An Antibody Fv against a Nitroreductase Family Protein

The surface covered by the binder is mostly helical and dense with charge. Acidic side chains sit close to arginines, lysines and histidines, with small greasy patches between them, and loops at the edges add more basic groups. A good partner must therefore match charges and also fill shallow hydrophobic ground. The target is a nitroreductase family protein from Parabasalia, and the binder is an antibody Fv made of a VH and a VL chain. Nothing here was tested in the laboratory: the structures and every effect on binding are a model's predictions.

Target sequence: MDVLLKRRSVRMFDPNFNIPREDLEKIMTAAQNYPCSYGRQEVDFVVCTNKELLQNLSDQLHHNIPEFEHYLDNRIAELHVKQTIWCDATCVVFLVSNKTKNFHADSKEMNMGEAGMSVIAAAEALGYNTLPVLMPANPAASEFTAKALNIPKEDLGLSIALGKALPEWKDHLQEKEIKSNVKYIE

Starting binder: VH: EVQLQQSGPELVKPGASVKISCKASGYDFDSSSTNWVKQSHGKSLEWIGDILPMDDIISYNQKFKARATLTVDKSSSTAYMELRSLTSEDSAVYYCVKDYYNFKANYVKDVWGTGTTVTVSS VL: DIVMTQSPASLAVSLGQRATISCRASKSVKFDRFNFLHWYQQKPGQPPKLLIYLGSNLESGVPVRFSGSGSGTDFTLNIHPVEEEDVATYYCQHVYRPPKTFGSGTKLEIK

Modelled complex:
């Protein structure tokens, strides 16, 4: 229960922390059990730990897409991250639609959300921090991301940064404001 | 053209609270930080805290953290600073400040609000 | 907290001469190639006005007689030649990390 109640997105990752491969395998095994329509598992996972690839892609998105540029510059000014899209995270899990198994295409976003939350929950349960990021799949960005990963741009979805927060991240935390409502019909 | 319009002067009693507004126009409100700065008469400037709306990032100066709350209303491009448990030492002018960075162009834009005078009288 | 030590507290300069104001940070305020330090001018009854950003960059509309220099922990604001309109209080601020503290200010007067 603590994972769901205490988790907050992290935007200052330790650029020198690498998740052990054994733990990455545990996380991904757990995430593959995400709930999906008809049990078809219509989302695949691409785990990237190539720091140079992540940095180069981040620089391309940051500097070639005008609506990202000033926002990410202000992220640098506030947080002092060098890899701005995933905030210096050393591992990113990209969610990818597998079209050969996706007979219900209008469920794609739902399946992406369910798979993404399964990655988040598994990583947080092992004591790692996470940040969901959709910018790399944005229409303005998807060509760059598709080329860097060698994945068709129409298959790209949510990405999840994984790692450990820097100690300084605590200076930016606040309590989450709950705005949603719960109604019981009995 | 970027403008920051702050709410008007406040006269309050010790122990009360005040909430100051800062409405931004001509600016991408969500992607730049709003800072709050206090200046007591004849004294230096004190940074209270800032808020970056797009990332929901808030930072406070520890001197103010127990008594200050920074919030935003993204739909109206308005930032708020609430200060509680006021004493005479809180009598000051309070500014909002928006920062905008573009490192590729080697350029910073820094816009100060008009200031809100708070007077705490016994 | 990064402490900003600004000197002198007051400065009297003859018209046409050079005013030099120094600001020292207790820790480096440099990240990558950028120095996260700003200089402001404030006249009575007005909000501060940005003069120099990121250590040495002149803000648009600010006269070229203002210049900033330094890196890391030690920064200098120069005004040359000093003119009557430069009578004001000057502040440095680091914007490196919370709290984003200001120097104590330097009042500039004409001799």
């Amino acid at each position: 229960m603590d994972v769901l109640l205490k988790r907050r997105s992290v935007r200052m990752f330790d650029p020198n922390f690498n998740i052990p491969r054994e733990d990455l395998e545990k996380i991904m095994t757990a995430a593959q059990n995400y709930p999906c329509s008809y049990g078809r598992q219509e989302v695949d996972f691409v785990v990237c730990t190539n720091k140079e690839l992540l940095q180069n892609l981040s620089d391309q998105l940051h500097h070639n897409i005008p609506e990202f540029e000033h926002y990410l510059d202000n992220r640098i000014a506030e947080l002092h991250v060098k890899q701005t899209i995933w905030c210096d995270a050393t591992c990113v899990v990209f969610l990818v639609s597998n079209k050969t198994k996706n007979f219900h295409a209008d469920s794609k976003e739902m399946n992406m959300g369910e798979a993404g939350m399964s990655v988040i929950a598994a990583a947080e349960a092992l004591g790692y921090n996470t940040l969901p990021v959709l910018m790399p799949a944005n229409p303005a960005a998807s060509e760059f991301t598709a080329k860097a990963l060698n994945i068709p741009k129409e298959d790209l979805g949510l990405s999840i940064a994984l790692g450990k927060a820097l100690p300084e991240w605590k200076d930016h935390l606040q309590e989450k404001e709950i705005k949603s409502n719960v109604k019981y019909i009995e | 053209e970027v403008q920051l319009q702050q709410s008007g002067p406040e006269l309050v009693k010790p122990g009360a609270s005040v909430k100051i507004s800062c409405k931004a126009s001509g600016y991408d409100f969500d992607s730049s930080s709003t800072n709050w700065v206090k200046q007591s008469h004849g004294k230096s400037l004190e940074w209270i805290g800032d808020i970056l709306p797009m990332d929901d990032i808030i930072s406070y100066n520890q001197k103010f953290k127990a008594r200050a709350t920074l919030t935003v209303d993204k739909s109206s491009s308005t930032a708020y600073m609430e200060l509680r448990s006021l004493t005479s030492e809180d009598s000051a002018v309070y500014y909002c400040v928006k920062d905008y960075y573009n490192f590729k162009a080697n350029y910073v834009k820094d816009v100060w609000g008009t200031g809100t005078t708070v007077t705490v009288s016994s | 907290d990064i402490v900003m030590t600004q000197s002198p507290a007051s400065l009297a300069v003859s018209l046409g001469q050079r005013a030099t104001i120094s600001c020292r940070a207790s820790k480096s305020v440099k990240f990558d190639r950028f120095n996260f330090l700003h200089w402001y001018q404030q006249k009575p009854g007005q909000p501060p006005k940005l003069l120099i950003y990121l250590g040495s960059n002149l803000e648009s509309g600010v006269p070229v007689r203002f210049s900033g220099s330094g890196s890391g922990t030690d920064f200098t604001l120069n005004i040359h030649p000093v003119e009557e309109e430069d009578v004001a209080t000057y502040y440095c601020q680091h914007v490196y990390r919370p709290p984003k503290t200001f120097g104590s200010g330097t009042k500039l007067e004409i001799k």

Numbering runs sequentially along each chain as shown, not by an antibody scheme.

In the starting model, VH Asp55 in CDR-H2 formed salt bridges with target Arg11 and Arg75 and also contacted Tyr71. VH Ile57 lay against target Leu79 and His172. CDR-H3 placed Tyr100, Tyr101, Phe103 and Lys104 along the helix from Glu69 to Ala77. On the VL side, Phe31, Phe36 and Tyr96 gathered around target His80, while Lys100 paired with Glu78. Each trial below changed the running best, which at first was this starting design.

Trial 1. VH Asp55Ser + Tyr100Arg was predicted to be severely damaging, so the running best stayed as it was. Asp55, in CDR-H2, had bridged target Arg11 and Arg75, and Tyr100, in CDR-H3, had rested on His70. The model found no reliable bound arrangement for the variant, so its new contacts cannot be read. A likely factor is that serine has no charge to offer the two arginines, but the trial does not separate the two mutations.

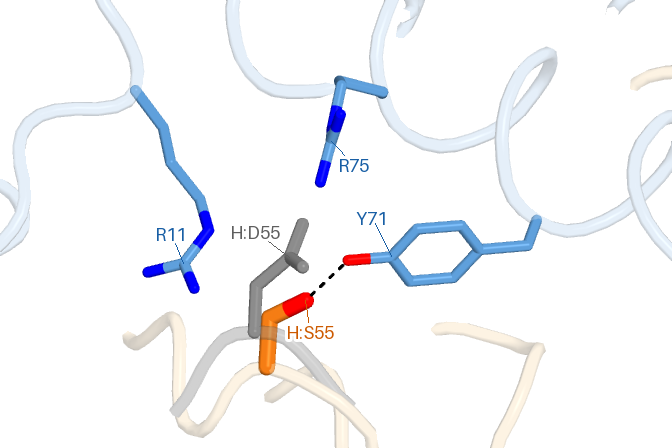
VH Asp55Ser, with the old side chain in gray, the new one in orange and target residues Arg11, Tyr71 and Arg75 in blue. Dashes in these pictures mark polar contacts in a single prediction; only those that persist from model to model count as bonds in the text.

Trial 2. VH Asp50Lys + Asn102Ser was predicted to be tolerated, with no clear change in rank, and was not carried forward. Asp50, in CDR-H2, had sat near target Glu78, acid beside acid; Lys50 formed a salt bridge there instead. In CDR-H3, residue 102 made only slight contact before and after. VH Ser59 gained a hydrogen bond to the backbone of Asp171, while VH Asp28 and Ser31 lost theirs to His70. Those losses may have offset the better charge match.

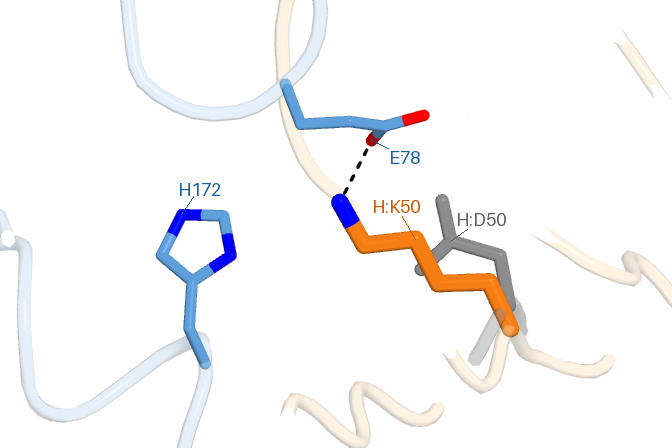
VH Asp50Lys, shown with target residues Glu78 and His172.

Trial 3. VH Leu52Phe + Lys104Arg was expected to be a stronger binder and became the new running best. Leu52, in CDR-H2, had made no steady contact with the target; Phe52 lay against Tyr71, Asn74, Arg75 and Glu78. In CDR-H3, Lys104 had rested on Glu69, whereas Arg104 formed a salt bridge with it and also reached His63. The hydrogen bonds from VH Asp28 and Ser31 to His70 disappeared. The larger aromatic ring at 52 probably helped, though the arginine may have contributed as much.

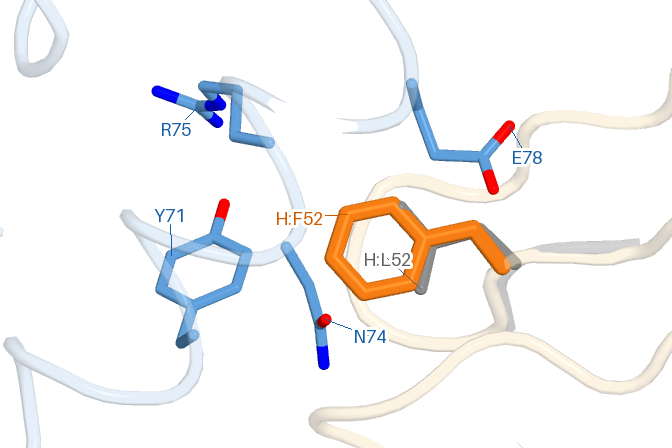
VH Leu52Phe, shown with target residues Tyr71, Asn74, Arg75 and Glu78.

Trial 4. VL Phe31Trp, tried alone, brought a predicted gain and was kept in the running best. This CDR-L1 residue already covered target Ile76, His80, Val81 and Lys82. Trp31 held all of that and added a side-chain hydrogen bond to the backbone of His80. Nearby, VL Asp32 gained a salt bridge with Lys82, while VH Phe103 lost a backbone hydrogen bond to Asp73 and VL Phe36 lost its packing on Ala77. Tryptophan plausibly suits this spot because it is both broad and able to hydrogen bond.

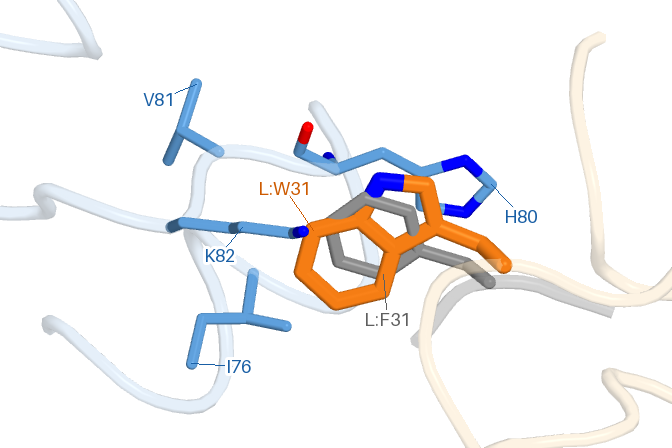
VL Phe31Trp, shown with target residues Ile76, His80, Val81 and Lys82.

Trial 5. VH Ser32Asp + Phe103Met ranked lower in the predictions, so neither mutation was retained. In CDR-H1, residue 32 went from a slight touch on target Asn74 to a hydrogen bond with it. In CDR-H3, Met103 kept contact with Asp73 and Ile76 but lost Ala77. VH Tyr101 gained a backbone hydrogen bond to Asn74, and VL Phe36 packed on Ala77 again. Replacing an aromatic ring with a flexible chain may explain the loss, but Asp32 cannot be cleared of blame.

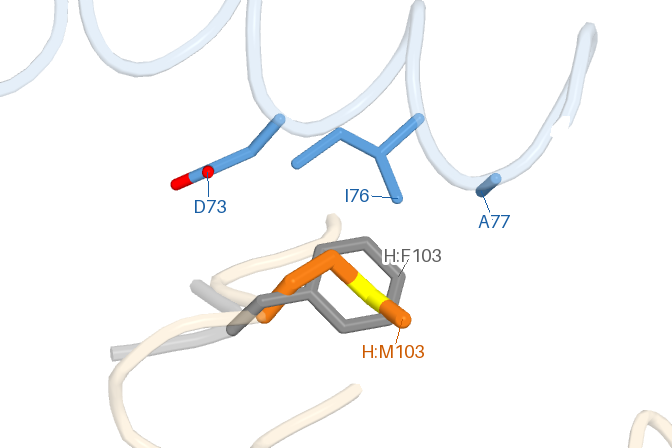
VH Phe103Met, shown with target residues Asp73, Ile76 and Ala77.

Trial 6. VL Pro98Leu + Lys100Pro carried a large predicted loss, and the running best was unchanged. Both residues are in CDR-L3, where Pro98 had leaned on target His172 and Lys100 had formed a salt bridge with Glu78. No dependable pose emerged for the variant. Proline cannot replace lysine's positive charge, which may be the main problem, although the effect of Leu98 is not isolated here.

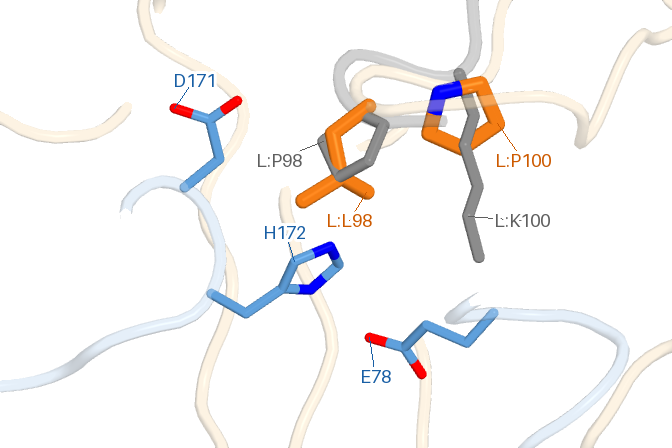
VL Pro98Leu and Lys100Pro, shown with target residues Glu78, Asp171 and His172.

Trial 7. VH Ser59Ala + VL Tyr96Phe was predicted to rank level with the running best, which was left alone. In CDR-H2, Ala59 lost the hydrogen bond from Ser59 to target His172 and kept only slight contact. In CDR-L3, Phe96 retained both the packing on His80 and the backbone hydrogen bond to it. The ring and backbone seem to matter more at 96 than the tyrosine hydroxyl.

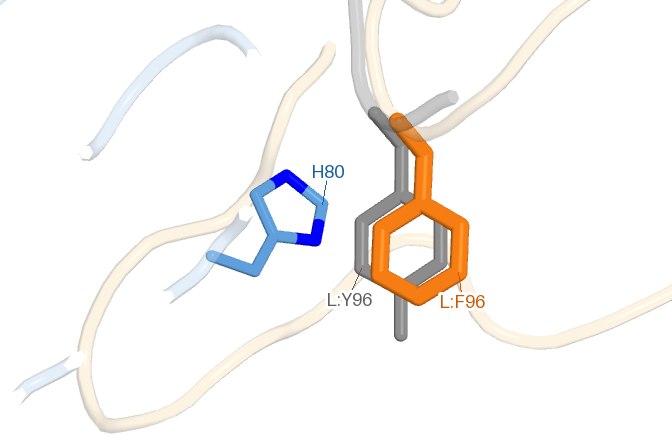
VL Tyr96Phe, shown with target residue His80.

Trial 8. VH Ile57Ser + VL Tyr96Phe was expected to be a weaker binder and was dropped. Ile57, in CDR-H2, had packed on target Leu79, Trp169 and His172; Ser57 only grazed Gln174. Phe96 kept the contacts of Tyr96. Elsewhere, VH Ser31 lost Tyr71, VH Ser33 lost its hydrogen bond to Glu78 and VH Phe52 lost Arg75, while VH Met54 gained Phe68 and VL Phe36 gained Ala77. Since Tyr96Phe had also been part of the level-ranking pair in trial 7, the small, polar serine is the likelier cause.

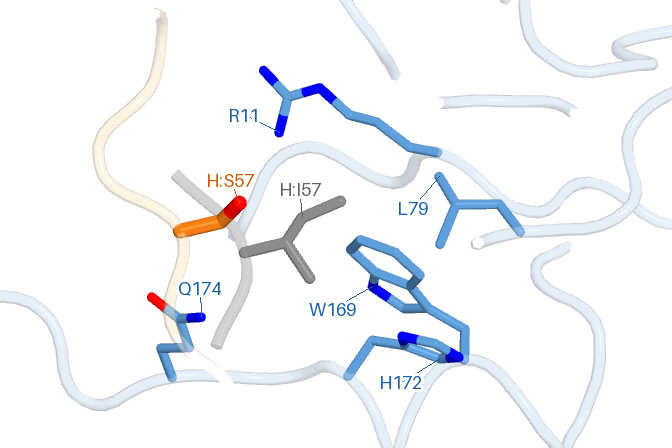
VH Ile57Ser, shown with target residues Arg11, Leu79, Trp169, His172 and Gln174.

Trial 9. VH Asp55Asn + Tyr101Phe was predicted to be severely damaging, and the running best stood. Before the change, Asp55 bridged target Arg11 and Arg75, and Tyr101, in CDR-H3, packed on Ala77. The variant again gave no trustworthy pose. Asparagine is close to aspartate in size but lacks its charge, so the lost charge is a reasonable suspect; the part played by Phe101 remains unknown.

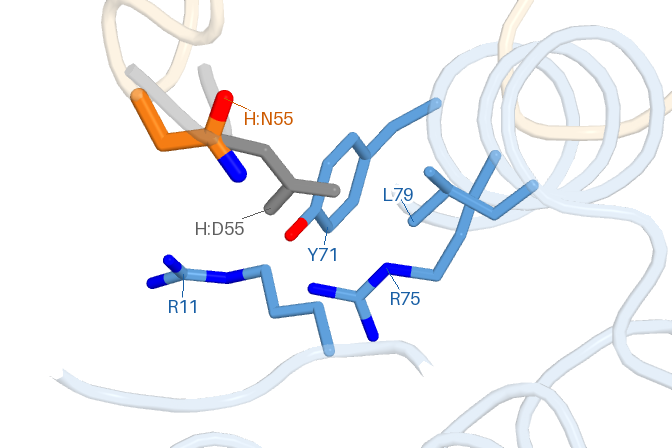
VH Asp55Asn, laid onto the earlier design's pose, with target residues Arg11, Tyr71, Arg75 and Leu79.

Trial 10. VH Ile58Thr, a single mutation, was predicted to be neutral and was not adopted. In CDR-H2, Ile58 had packed on target Gln174 and formed a backbone hydrogen bond to it. Thr58 lost both, touching His172 and Leu173 only lightly, while VL Phe36 gained packing on Ala77. The contact with Gln174 may simply contribute little.

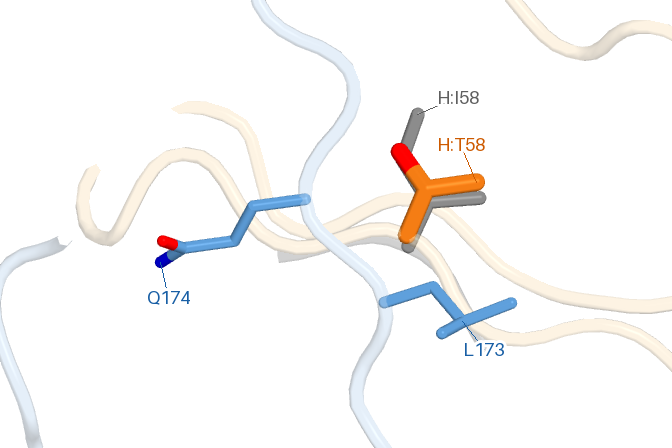
VH Ile58Thr, shown with target residues Leu173 and Gln174.

Trial 11. VH Ile57Leu + Ser59His was predicted to be advantageous and became the new running best. Both positions are in CDR-H2. Leu57 kept target Leu79 and Trp169 but gave up His172. Ser59 had only hydrogen bonded to His172; His59 did so and packed on it too. VL Pro98 lost its packing on the same histidine. The larger, aromatic His59 is a plausible source of the gain, but this trial alone cannot assign it.

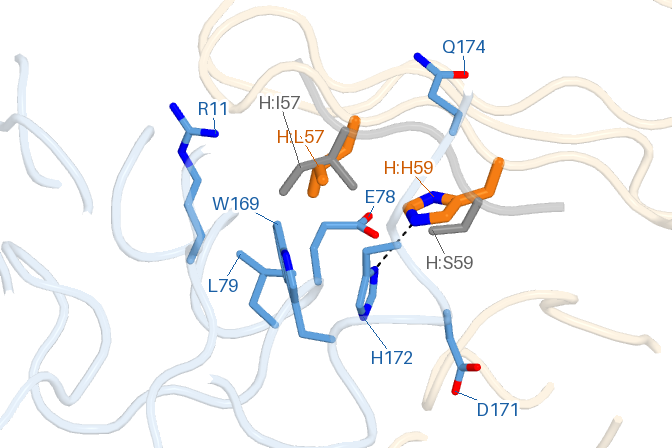
VH Ile57Leu and Ser59His, shown with target residues Arg11, Glu78, Leu79, Trp169, Asp171, His172 and Gln174.

Trial 12. VL Pro98Thr, tested by itself, was predicted to be tolerated without a clear shift, and Pro98 was kept. This CDR-L3 residue now only brushed target His172, and Thr98 had no steady contact at all. With so little contact to lose, a neutral result is unsurprising.

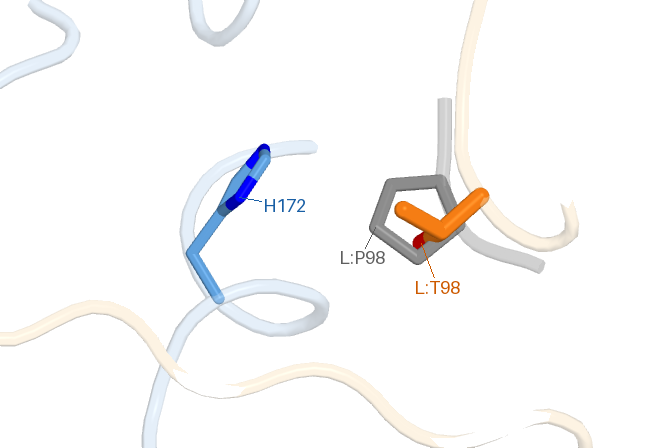
VL Pro98Thr, shown with target residue His172.

Trial 13. VL Tyr96His, also alone, ranked about equal in the predictions and was not carried forward. His96 kept the backbone hydrogen bond to target His80 but exchanged ring packing for a side-chain hydrogen bond. VH Asp56 gained a salt bridge with Arg11, and VL Pro98 packed on His172 once more. The contacts do not show why these additions brought no predicted benefit.

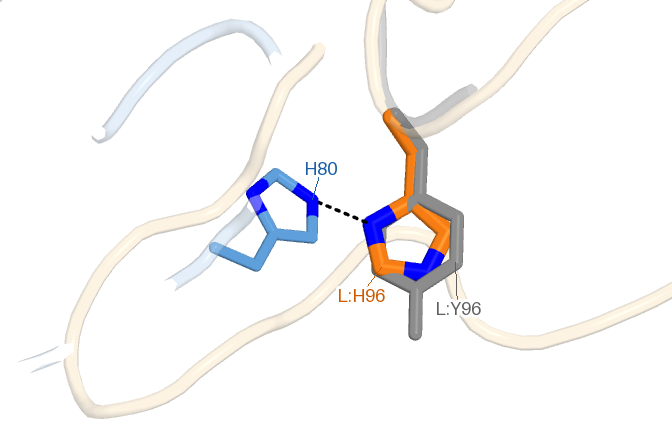
VL Tyr96His, shown with target residue His80.

Trial 14. VH Ile58Leu + Tyr101Trp was predicted to make no clear difference, and the running best remained. Leu58 packed on target Gln174 just as Ile58 had. In CDR-H3, Trp101 held Ala77 and added Asp73, while VH Leu57 gained Glu78. The wider ring found more surface, yet that did not translate into a predicted gain.

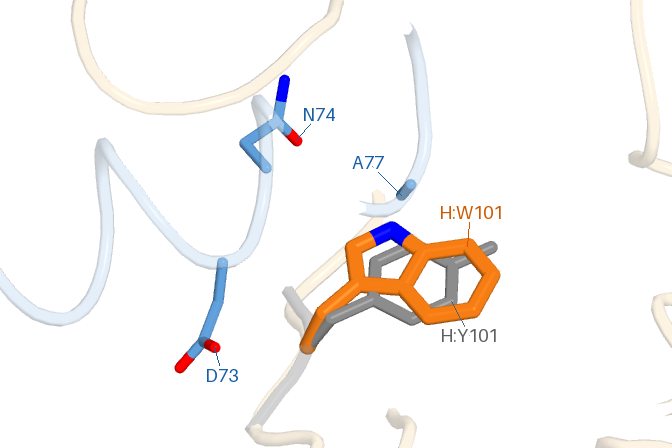
VH Tyr101Trp, shown with target residues Asp73, Asn74 and Ala77.

Trial 15. VH Leu57Ile, a lone reversal at this CDR-H2 position, was predicted to be neutral, so Leu57 stayed. Ile57 kept target Leu79 but lost Trp169. The two side chains are similarly greasy and equal in size, which fits the result. It also suggests that His59, more than Leu57, lay behind the gain in trial 11.

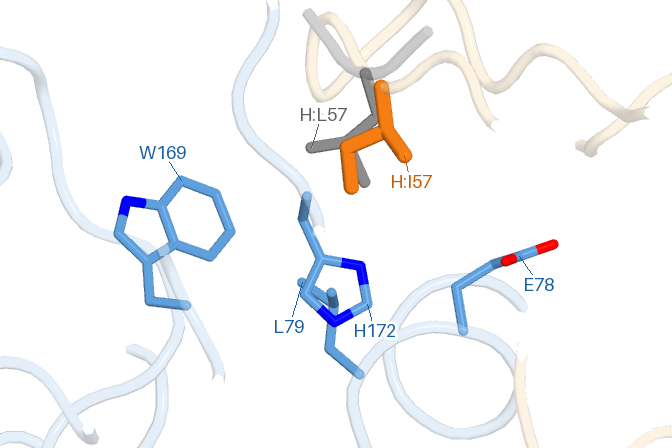
VH Leu57Ile, shown with target residues Glu78, Leu79, Trp169 and His172.

The overall best was the design reached in trial 11. It combines VH Leu52Phe, Ile57Leu, Ser59His and Lys104Arg with VL Phe31Trp, and it is predicted to be a far stronger binder than the starting design.

Final binder: VH: EVQLQQSGPELVKPGASVKISCKASGYDFDSSSTNWVKQSHGKSLEWIGDIFPMDDLIHYNQKFKARATLTVDKSSSTAYMELRSLTSEDSAVYYCVKDYYNFRANYVKDVWGTGTTVTVSS VL: DIVMTQSPASLAVSLGQRATISCRASKSVKWDRFNFLHWYQQKPGQPPKLLIYLGSNLESGVPVRFSGSGSGTDFTLNIHPVEEEDVATYYCQHVYRPPKTFGSGTKLEIK

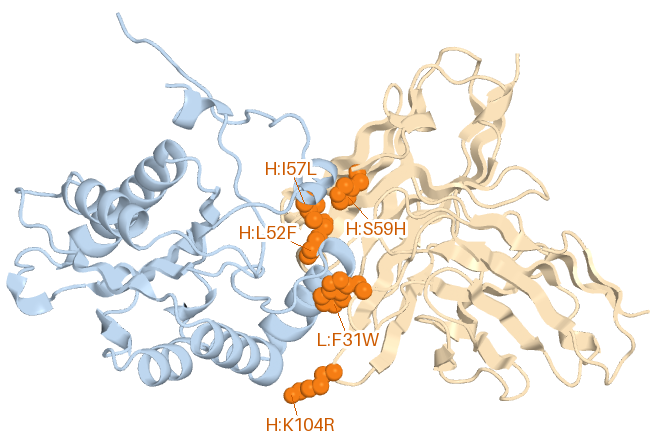
The whole final complex, with the target in pale blue, the binder in pale orange and the side chains that differ from the start as orange spheres.

What this target wants from a binder

The predictions favor an acid at VH 55, facing target Arg11 and Arg75. Both uncharged replacements fell in severely damaging trials, though each had a partner mutation. They also favor keeping a positive charge at VL 100 to pair with Glu78; its only replacement, by proline, failed alongside Pro98Leu.

Around these charges, the surface appears to reward broad side chains. Tryptophan at VL 31 has the clearest support, because it was tested alone. Phenylalanine at VH 52 and arginine at VH 104 gained together, so their shares are unknown. Histidine at VH 59 looks useful against His172. VH 57 should be greasy, with leucine and isoleucine about equal and serine best avoided. Keeping phenylalanine at VH 103 is the cautious choice.

Other positions look more forgiving. VH 58 accepted threonine or leucine, VL 96 accepted phenylalanine or histidine, and VL 98 accepted threonine. Repairing the like charges at VH 50 and Glu78 brought no predicted gain, a reminder that an added contact does not guarantee a better design.